Questions on a binder for an HMA domain

The binder covers a patch where one face of a helix meets the edge of a neighbouring strand. Nonpolar side chains and a tyrosine sit in the middle of this patch, with polar groups and arginines around them. The target is an HMA domain-containing protein from Bacillota, and the sequence shown may be one domain of it. The binder is an antibody Fv, a heavy-chain and a light-chain variable domain. Every structure and every outcome below comes from computation; nothing has been measured in a laboratory.

Target sequence: MADLVATSLKVYGMRDAAAAQRAYDALRQIDGVQQISMNVTLRRINVTHTPRRGITQELVAALRSLGFYAQQKG

Starting binder: VH: QVQLRESGPGLVKPSQTLSLTCTVSGDSITSEDYPWNWIRQRPGRGLEWIGYISYSGIAFYNPSLRSRIAISLETAKNQLSLRLSSVSAADTAIYYCARSDVIEDSGPIYLTTGFWGQGTLVTVSS VL: DIQMTQSPSSLSASVGDRVTITCRASHNIFGDLNWYQQKPGKAPKLLIYAASRLQSGVPSRFSGSGSRTDFTLTISSLQPEDFAAYYCQQNMFGDHTFGQGTRLEIK

Predicted structure:
């Protein structure tokens, strides 16, 4: 079984329920994503995923394509 | 042990501005970027979230009250405040201040509101 | 706006009963749902966070379940001190919306 890892993202521009739903729907489609946790108040999205190469960049790119600014939290 | 205590007038006349202060002790309001909340409860009614502010300046207000609300932090006094303008009898309530906390459980993040003041009654009456 | 709808709004029950209170969110809040107990004249007390996680010091007869939009608080065997008001709250989104509350009264 592949181990799962978590990527924590700080996300700007995600301000309401509709925006959060769009982010969820986009991230859920990325191959290897297993669980998504988010909190709009904290501007945070945590994604549990397989350690597939490039997946973090795909997560960020998906969010940026929706008009959000996303950074991997440090 | 963080503790919160609300203070302010018990009686406010209609059309005036309701002003409340929440004094925080046991921790600094700048120690972490906590959401600091105001919540009220009208007589015989449920809890109504008014809004919050954090030290970094993130603020949200209840849309139904937004045009009348101002929430601020006074860091030098370790206090937060609420101003609610143009009050009416509908604003009679017990007002609470409260602190939210972040809980992280191996990936998921959650927000709780576990620290509450005792509440202060404000009556709006002629 | 996130709407949180609790049911029932009031409930009469006897000591020893199993009690169930439900909360429905108008939008997917995943598992970011808290339950509070409030006794007359007191500030609310956190019972359950993250839909199902019991806060420290809360009796094990309290439990929570649900995800996404539909959530349940259960008291497995009602005790005299459990007669109170109960509120759900989402705080995933910026508006930290409470449900309307459920008054649990002695029958």
């Amino acid at each position: 079984m592949a181990d799962l890892v978590a990527t924590s993202l700080k996300v700007y521009g995600m301000r309401d329920a509709a925006a959060a739903q769009r982010a969820y729907d986009a991230l859920r489609q990325i191959d290897g994503v297993q669980q998504i946790s988010m909190n709009v108040t904290l501007r945070r999205i945590n994604v549990t995923h397989t350690p597939r190469r490039g997946i973090t960049q795909e997560l960020v790119a998906a969010l940026r394509s929706l008009g959000f600014y996303a950074q991997q939290k440090g | 042990q963080v503790q919160l205590r609300e203070s302010g007038p018990g009686l406010v006349k209609p059309s005036q501005t309701l002003s409340l202060t929440c004094t925080v002790s046991g921790d600094s309001i700048t120690s972490e970027d906590y959401p600091w909340n105001w919540i009220r409860q009208r007589p015989g009614r449920g809890l109504e979230w008014i809004g919050y502010i954090s030290y970094s300046g993130i603020a949200f207000y209840n849309p139904s009250l937004r045009s009348r609300i101002a929430i601020s932090l006074e860091t030098a006094k370790n206090q937060l405040s609420l101003r609610l303008s143009s009050v009416s009898a509908a604003d009679t309530a017990i007002y609470y201040c409260a602190r939210s906390d972040v809980i992280e459980d191996s990936g998921p993040i959650y927000l709780t509101t576990g620290f509450w003041g005792q509440g202060t009654l404000v009556t709006v009456s002629s | 706006d996130i709407q949180m709808t609790q049911s029932p709004s009031s409930l009469s029950a006897s000591v020893g009963d199993r009690v169930t209170i439900t909360c429905r969110a108008s939008h997917n809040i995943f598992g970011d749902l808290n339950w509070y107990q409030q006794k007359p004249g007191k500030a609310p007390k956190l019972l359950i966070y993250a839909a199902s996680r019991l806060q420290s010091g809360v009796p094990s007869r309290f439990s929570g379940s649900g995800s996404r939009t539909d959530f349940t608080l259960t008291i497995s065997s009602l005790q005299p001190e459990d007669f109170a008001a109960y509120y759900c709250q989402q705080n995933m989104f910026g508006d930290h919306t409470f449900g309307q509350g459920t008054r649990l009264e002695i029958k």

Residues are numbered sequentially along each chain as shown, not by an antibody scheme. On the target, A17, A20, Q21 and Y24 lie on the helix, and S37, M38, N39, R44 and N46 lie on strands, with V40, T41 and L42 between them. In the starting model, the heavy chain mainly covers T41, L42, R44 and N46, while the light chain covers the helix and the stretch from M38 to T41. Each question makes one substitution in the best design so far, which at first is the starting binder.

Does light-chain N91D, in CDR-L3, render the binder less effective at binding the target?

Yes, it is predicted to be less effective. N91 had used its backbone to hydrogen-bond to target N39. The model gives no trustworthy placement for D91, so its contacts can't be read. The substitution swaps a neutral amide for a negative charge, which may suit this polar spot poorly. The starting binder remains the best design so far.

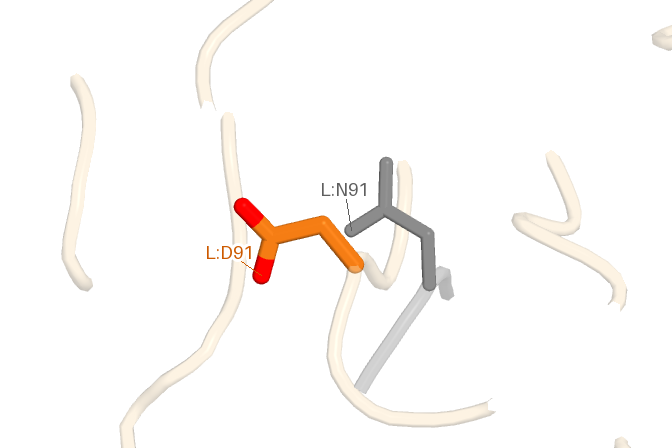
Light-chain N91D, with the old side chain gray and the new one orange; target residues are blue in these close-ups, but none is close enough to be drawn here. Each close-up shows one of several predicted models, with close polar atoms joined by dashes; the discussion ignores those that don't recur across predictions.

True or false: heavy-chain V102I, in CDR-H3, strengthens binding to the target.

True, predicted binding improves. V102 already rested against target L42, and I102 does the same with one more carbon, so a slightly fuller nonpolar contact is a likely reason. Heavy-chain P35 and I109 now also touch L42, and light-chain N28 hydrogen-bonds to target Q21, although heavy-chain Y52 loses its hydrogen bond to T41. I102 is carried forward.

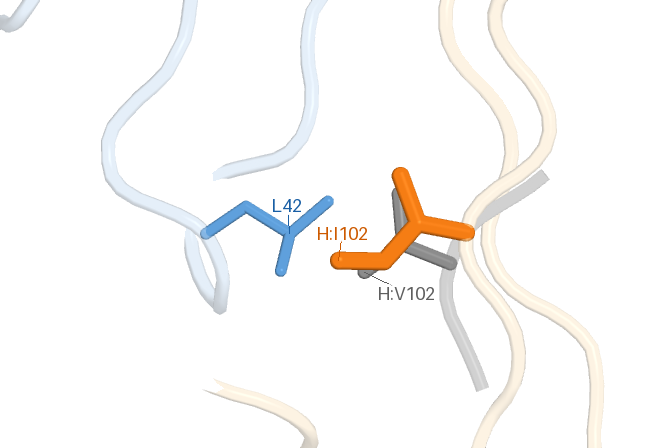
Heavy-chain V102I beside target L42.

Does the heavy-chain Y52P variant, altered in CDR-H2, represent an improvement in binding to the target?

No, the prediction is a large regression. Y52 had lain against target T41. Proline has no aromatic ring and no hydroxyl, so that contact is probably lost, but the variant has no dependable modelled pose in which to check. Y52 stays.

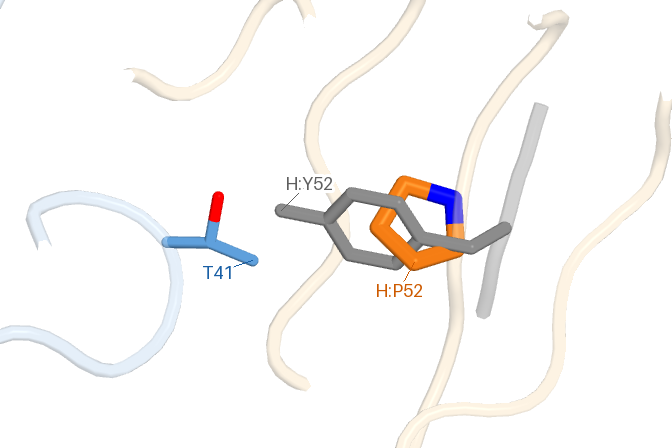
Heavy-chain Y52P beside target T41.

Evaluate how light-chain F30W, in CDR-L1, affects this binder compared with the best design so far.

It probably underperforms the reference by a wide margin. F30 had packed against target Y24 and M38. Tryptophan is also aromatic but larger, and its bulk may be hard to fit here. That is only a suggestion, because the model does not settle on a pose for W30. F30 stays.

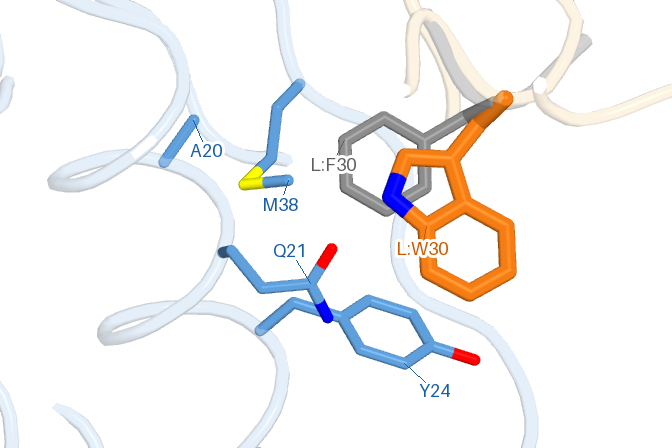
Light-chain F30W, with the variant laid onto the earlier design's pose, near target A20, Q21, Y24 and M38.

Does heavy-chain F60L, in CDR-H2, render the binder less effective at binding the target?

Yes, much less effective by prediction. The contacts don't explain why: F60 had no lasting contact with the target in the best design so far, and the variant's pose is too uncertain to interpret. F60 stays.

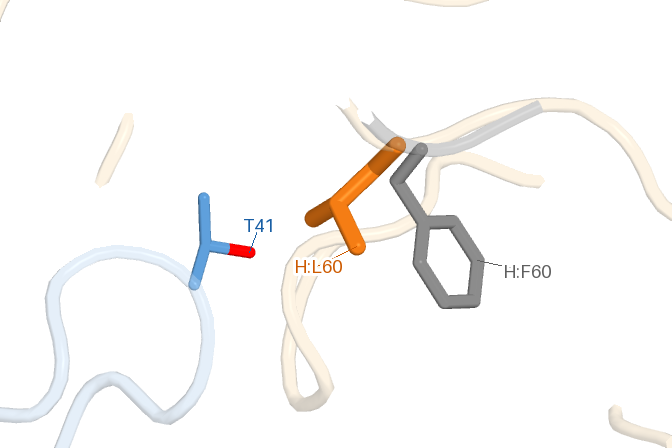
Heavy-chain F60L, with the variant laid onto the earlier design's pose, near target T41.

True or false: heavy-chain P35E, in CDR-H1, strengthens binding to the target.

False; binding is predicted to get weaker. P35 had packed against target L42. In the variant the whole binder sits differently, and E35 instead touches and hydrogen-bonds to target Y69, outside the original patch. A charged side chain is a poor match for nonpolar L42, which may be why the old arrangement is not kept. P35 stays.

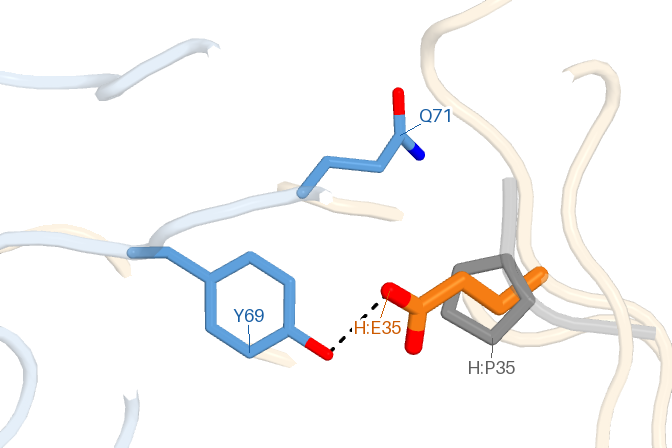
Heavy-chain P35E, with the old binder laid onto the new pose, near target Y69 and Q71.

Does the light-chain D32N variant, altered in CDR-L1, represent an improvement in binding to the target?

Yes, a large improvement is predicted. D32 made only marginal contact with target M38 and N39. The N32 side chain hydrogen-bonds to the backbone of M38 and to N39. An amide can both donate and accept hydrogen bonds, whereas a charged carboxylate can only accept, and this probably matters here. Light-chain F30 also reaches A20 and M92 reaches N39, while heavy-chain P35 loses L42 and L111 loses N39. N32 is carried forward, alongside heavy-chain I102.

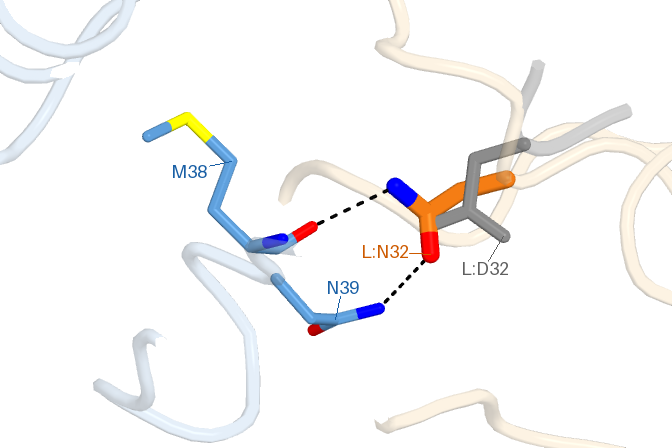
Light-chain D32N beside target M38 and N39.

Evaluate how light-chain F30W, now made in the design carrying N32, affects this binder compared with the best design so far.

It probably underperforms the reference. This time the pose is clear, and W30 touches the same target residues as F30 did: A20, Q21, Y24 and M38. The list of contacts therefore doesn't explain the loss. The larger ring system may fit less comfortably, but that remains a guess. F30 stays.

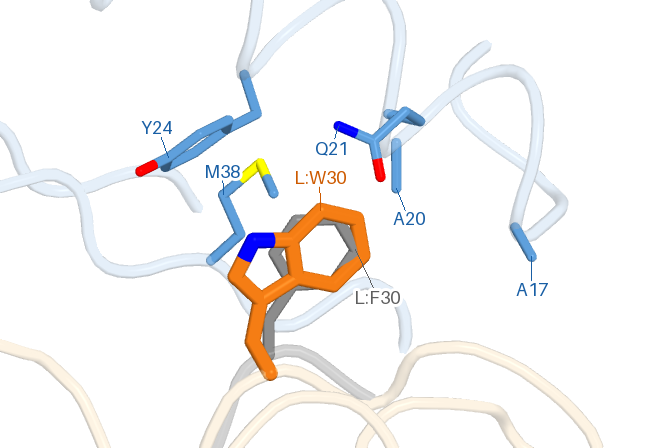
Light-chain F30W near target A17, A20, Q21, Y24 and M38.

Does light-chain N32S, in CDR-L1, render the binder less effective at binding the target?

Yes, far less effective by prediction. N32 had hydrogen-bonded through its side chain to the backbone of target M38 and to N39. S32 makes neither bond and only grazes the two residues. Serine is polar but shorter, so it probably cannot reach as asparagine does. Light-chain M92 also loses a backbone hydrogen bond to T41. N32 stays.

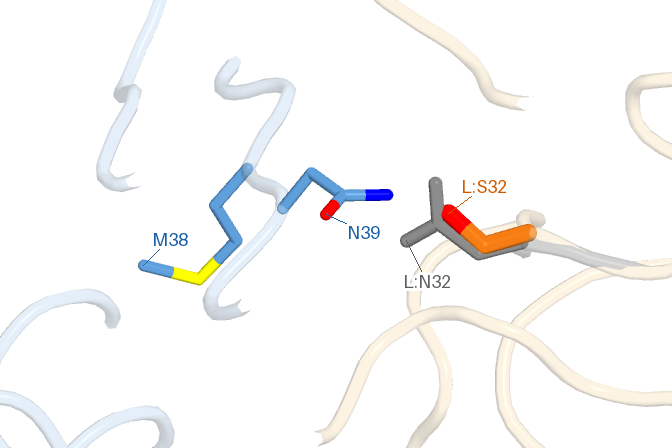
Light-chain N32S beside target M38 and N39.

True or false: light-chain M92H, in CDR-L3, strengthens binding to the target.

False; predicted binding gets much weaker. H92 keeps the backbone hydrogen bonds to target V40 and T41 and still packs on M38 and V40, but it loses the contact with N39. Light-chain F30 also lets go of A20 and Q21. Histidine is more polar than methionine, so it is probably a poorer partner for this largely nonpolar spot. M92 stays.

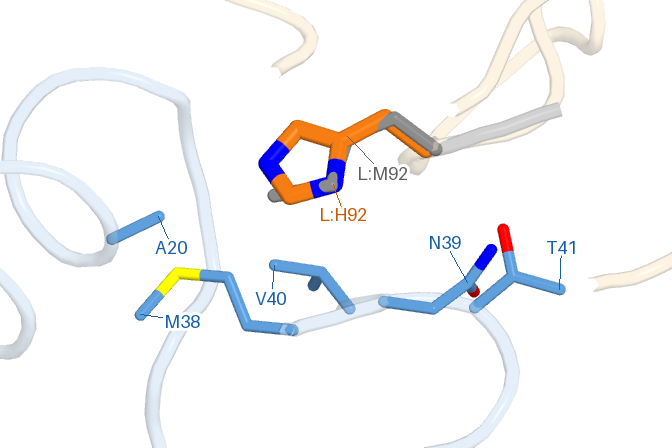
Light-chain M92H near target A20, M38, N39, V40 and T41.

Does the light-chain N91E variant, altered in CDR-L3, represent an improvement in binding to the target?

No, a regression is predicted. In the best design so far, N91 hydrogen-bonds to target N39 through both backbone and side chain, and to T41 through its backbone. E91 keeps only the backbone bond to N39, and light-chain F30 loses A20. As with aspartate at this position, a negative charge replaces a neutral amide, which is a plausible common cause. N91 stays.

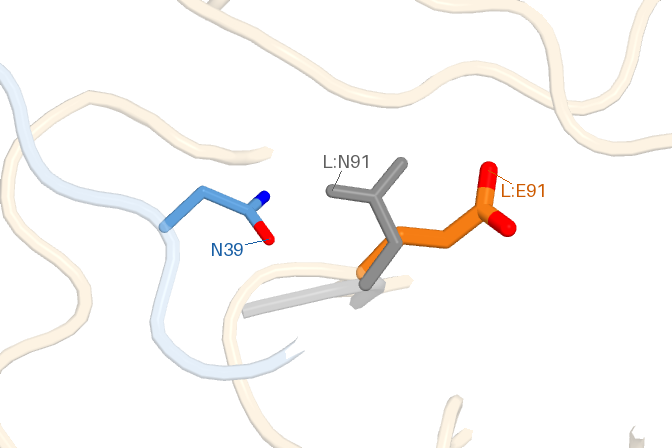
Light-chain N91E beside target N39.

Evaluate how light-chain N32E, in CDR-L1, affects this binder compared with the best design so far.

It probably underperforms the reference by a wide margin. E32 keeps a hydrogen bond to target N39 but loses the one to the backbone of M38. Glutamate is longer than asparagine and carries a negative charge, so it brings back the carboxylate that D32 had. The neutral amide again looks like the better match. N32 stays.

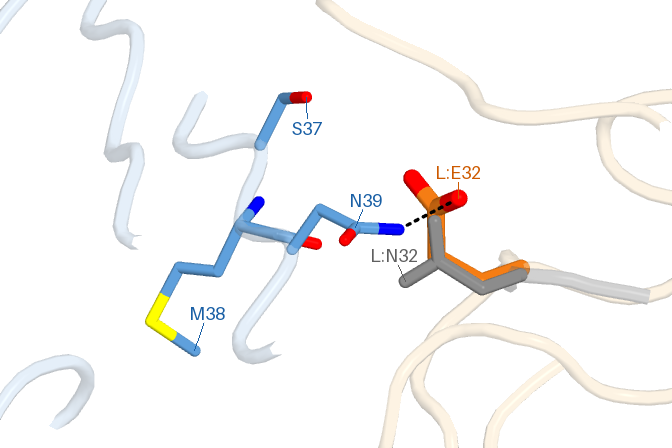
Light-chain N32E near target S37, M38 and N39.

Does light-chain F30L, in CDR-L1, render the binder less effective at binding the target?

No; it is predicted to be about equally effective. L30 still packs on target Y24 and M38 but gives up A20 and Q21, as expected of a smaller side chain. Light-chain M92 and F93 lose some contacts as well, while heavy-chain I109 gains S37. Leucine is still nonpolar, which may be enough here. With no gain to show, F30 stays.

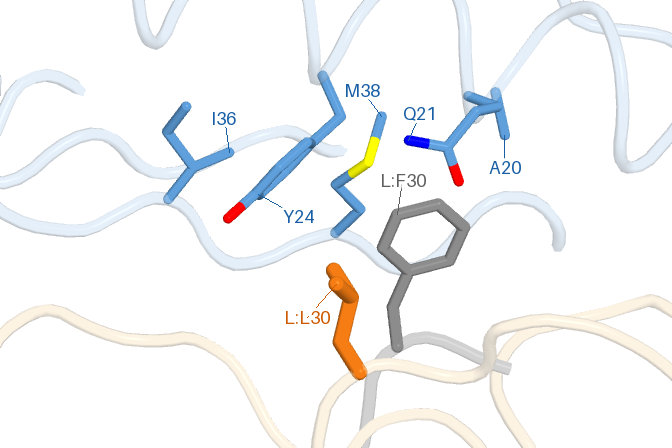
Light-chain F30L near target A20, Q21, Y24, I36 and M38.

True or false: heavy-chain E104D, in CDR-H3, strengthens binding to the target.

False; predicted binding gets weaker. E104 had formed a salt bridge with target R44 and a hydrogen bond to N46. D104 holds no lasting contact with the target. The charge is the same, but aspartate is one carbon shorter, so reach is the likely problem. A new contact between light-chain N32 and N39 does not make up for it. E104 stays.

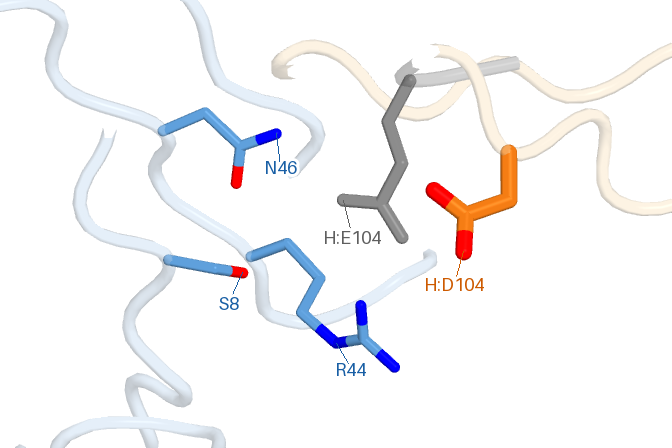
Heavy-chain E104D near target S8, R44 and N46.

Does the light-chain N28L variant, altered in CDR-L1, represent an improvement in binding to the target?

No, a regression is predicted. N28 had hydrogen-bonded to target Q21. L28 packs on Y24 instead, and light-chain F30 loses A20 and Q21. Leucine cannot hydrogen-bond through its side chain, so polar Q21 probably loses a suitable partner. N28 stays.

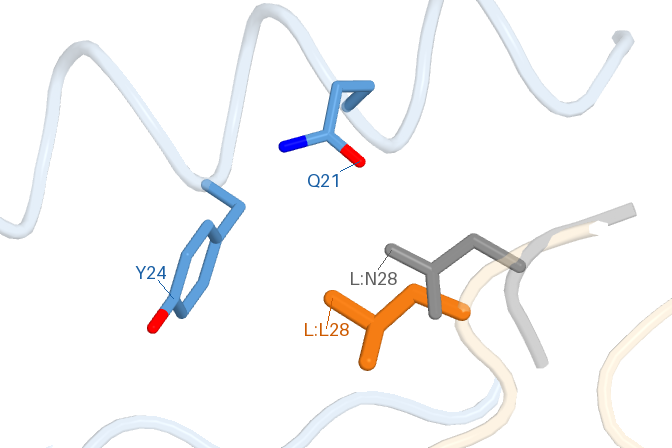
Light-chain N28L near target Q21 and Y24.

Evaluate how heavy-chain F60L, now made in the design carrying light-chain N32, affects this binder compared with the best design so far.

It probably outperforms the reference. F60 had no lasting contact with the target, whereas L60 packs on T41, and this added contact may be the reason. The same substitution was predicted to do great harm before N32 was present, so its value seems to depend on the rest of the binder. L60 is carried forward.

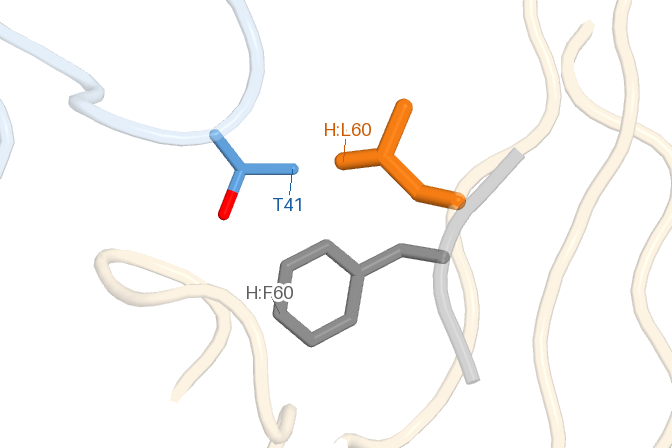
Heavy-chain F60L beside target T41.

The overall best design therefore carries three substitutions: heavy-chain V102I and F60L, and light-chain D32N. It is predicted to bind far better than the starting binder, and its modelled interface is confident.

Final binder: VH: QVQLRESGPGLVKPSQTLSLTCTVSGDSITSEDYPWNWIRQRPGRGLEWIGYISYSGIALYNPSLRSRIAISLETAKNQLSLRLSSVSAADTAIYYCARSDIIEDSGPIYLTTGFWGQGTLVTVSS VL: DIQMTQSPSSLSASVGDRVTITCRASHNIFGNLNWYQQKPGKAPKLLIYAASRLQSGVPSRFSGSGSRTDFTLTISSLQPEDFAAYYCQQNMFGDHTFGQGTRLEIK

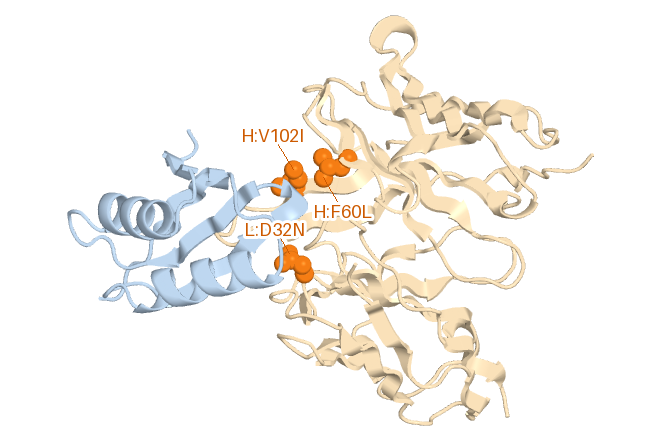
The whole final complex, with the target pale blue, the binder pale orange, and the side chains that differ from the start shown as orange spheres.

What, then, does this target want from a binder? The predictions favor a neutral amide at light-chain 32, facing target M38 and N39: aspartate, glutamate and serine all fare worse there. Light-chain 91 also favors asparagine over either acid. Light-chain 28 favors a polar partner for Q21, and 92 favors methionine over histidine. Light-chain 30 needs a nonpolar side chain of moderate size, since phenylalanine and leucine come out level and tryptophan falls behind.

On the heavy chain, the predictions favor isoleucine at 102 against L42, glutamate at 104 to reach R44 and N46, and tyrosine rather than proline at 52 beside T41. Leucine at 60 helps only in the later design, so it is worth testing again whenever its surroundings change. The things to avoid are acids facing M38 and N39, a charge at heavy-chain 35 near L42, and an acid too short to reach R44.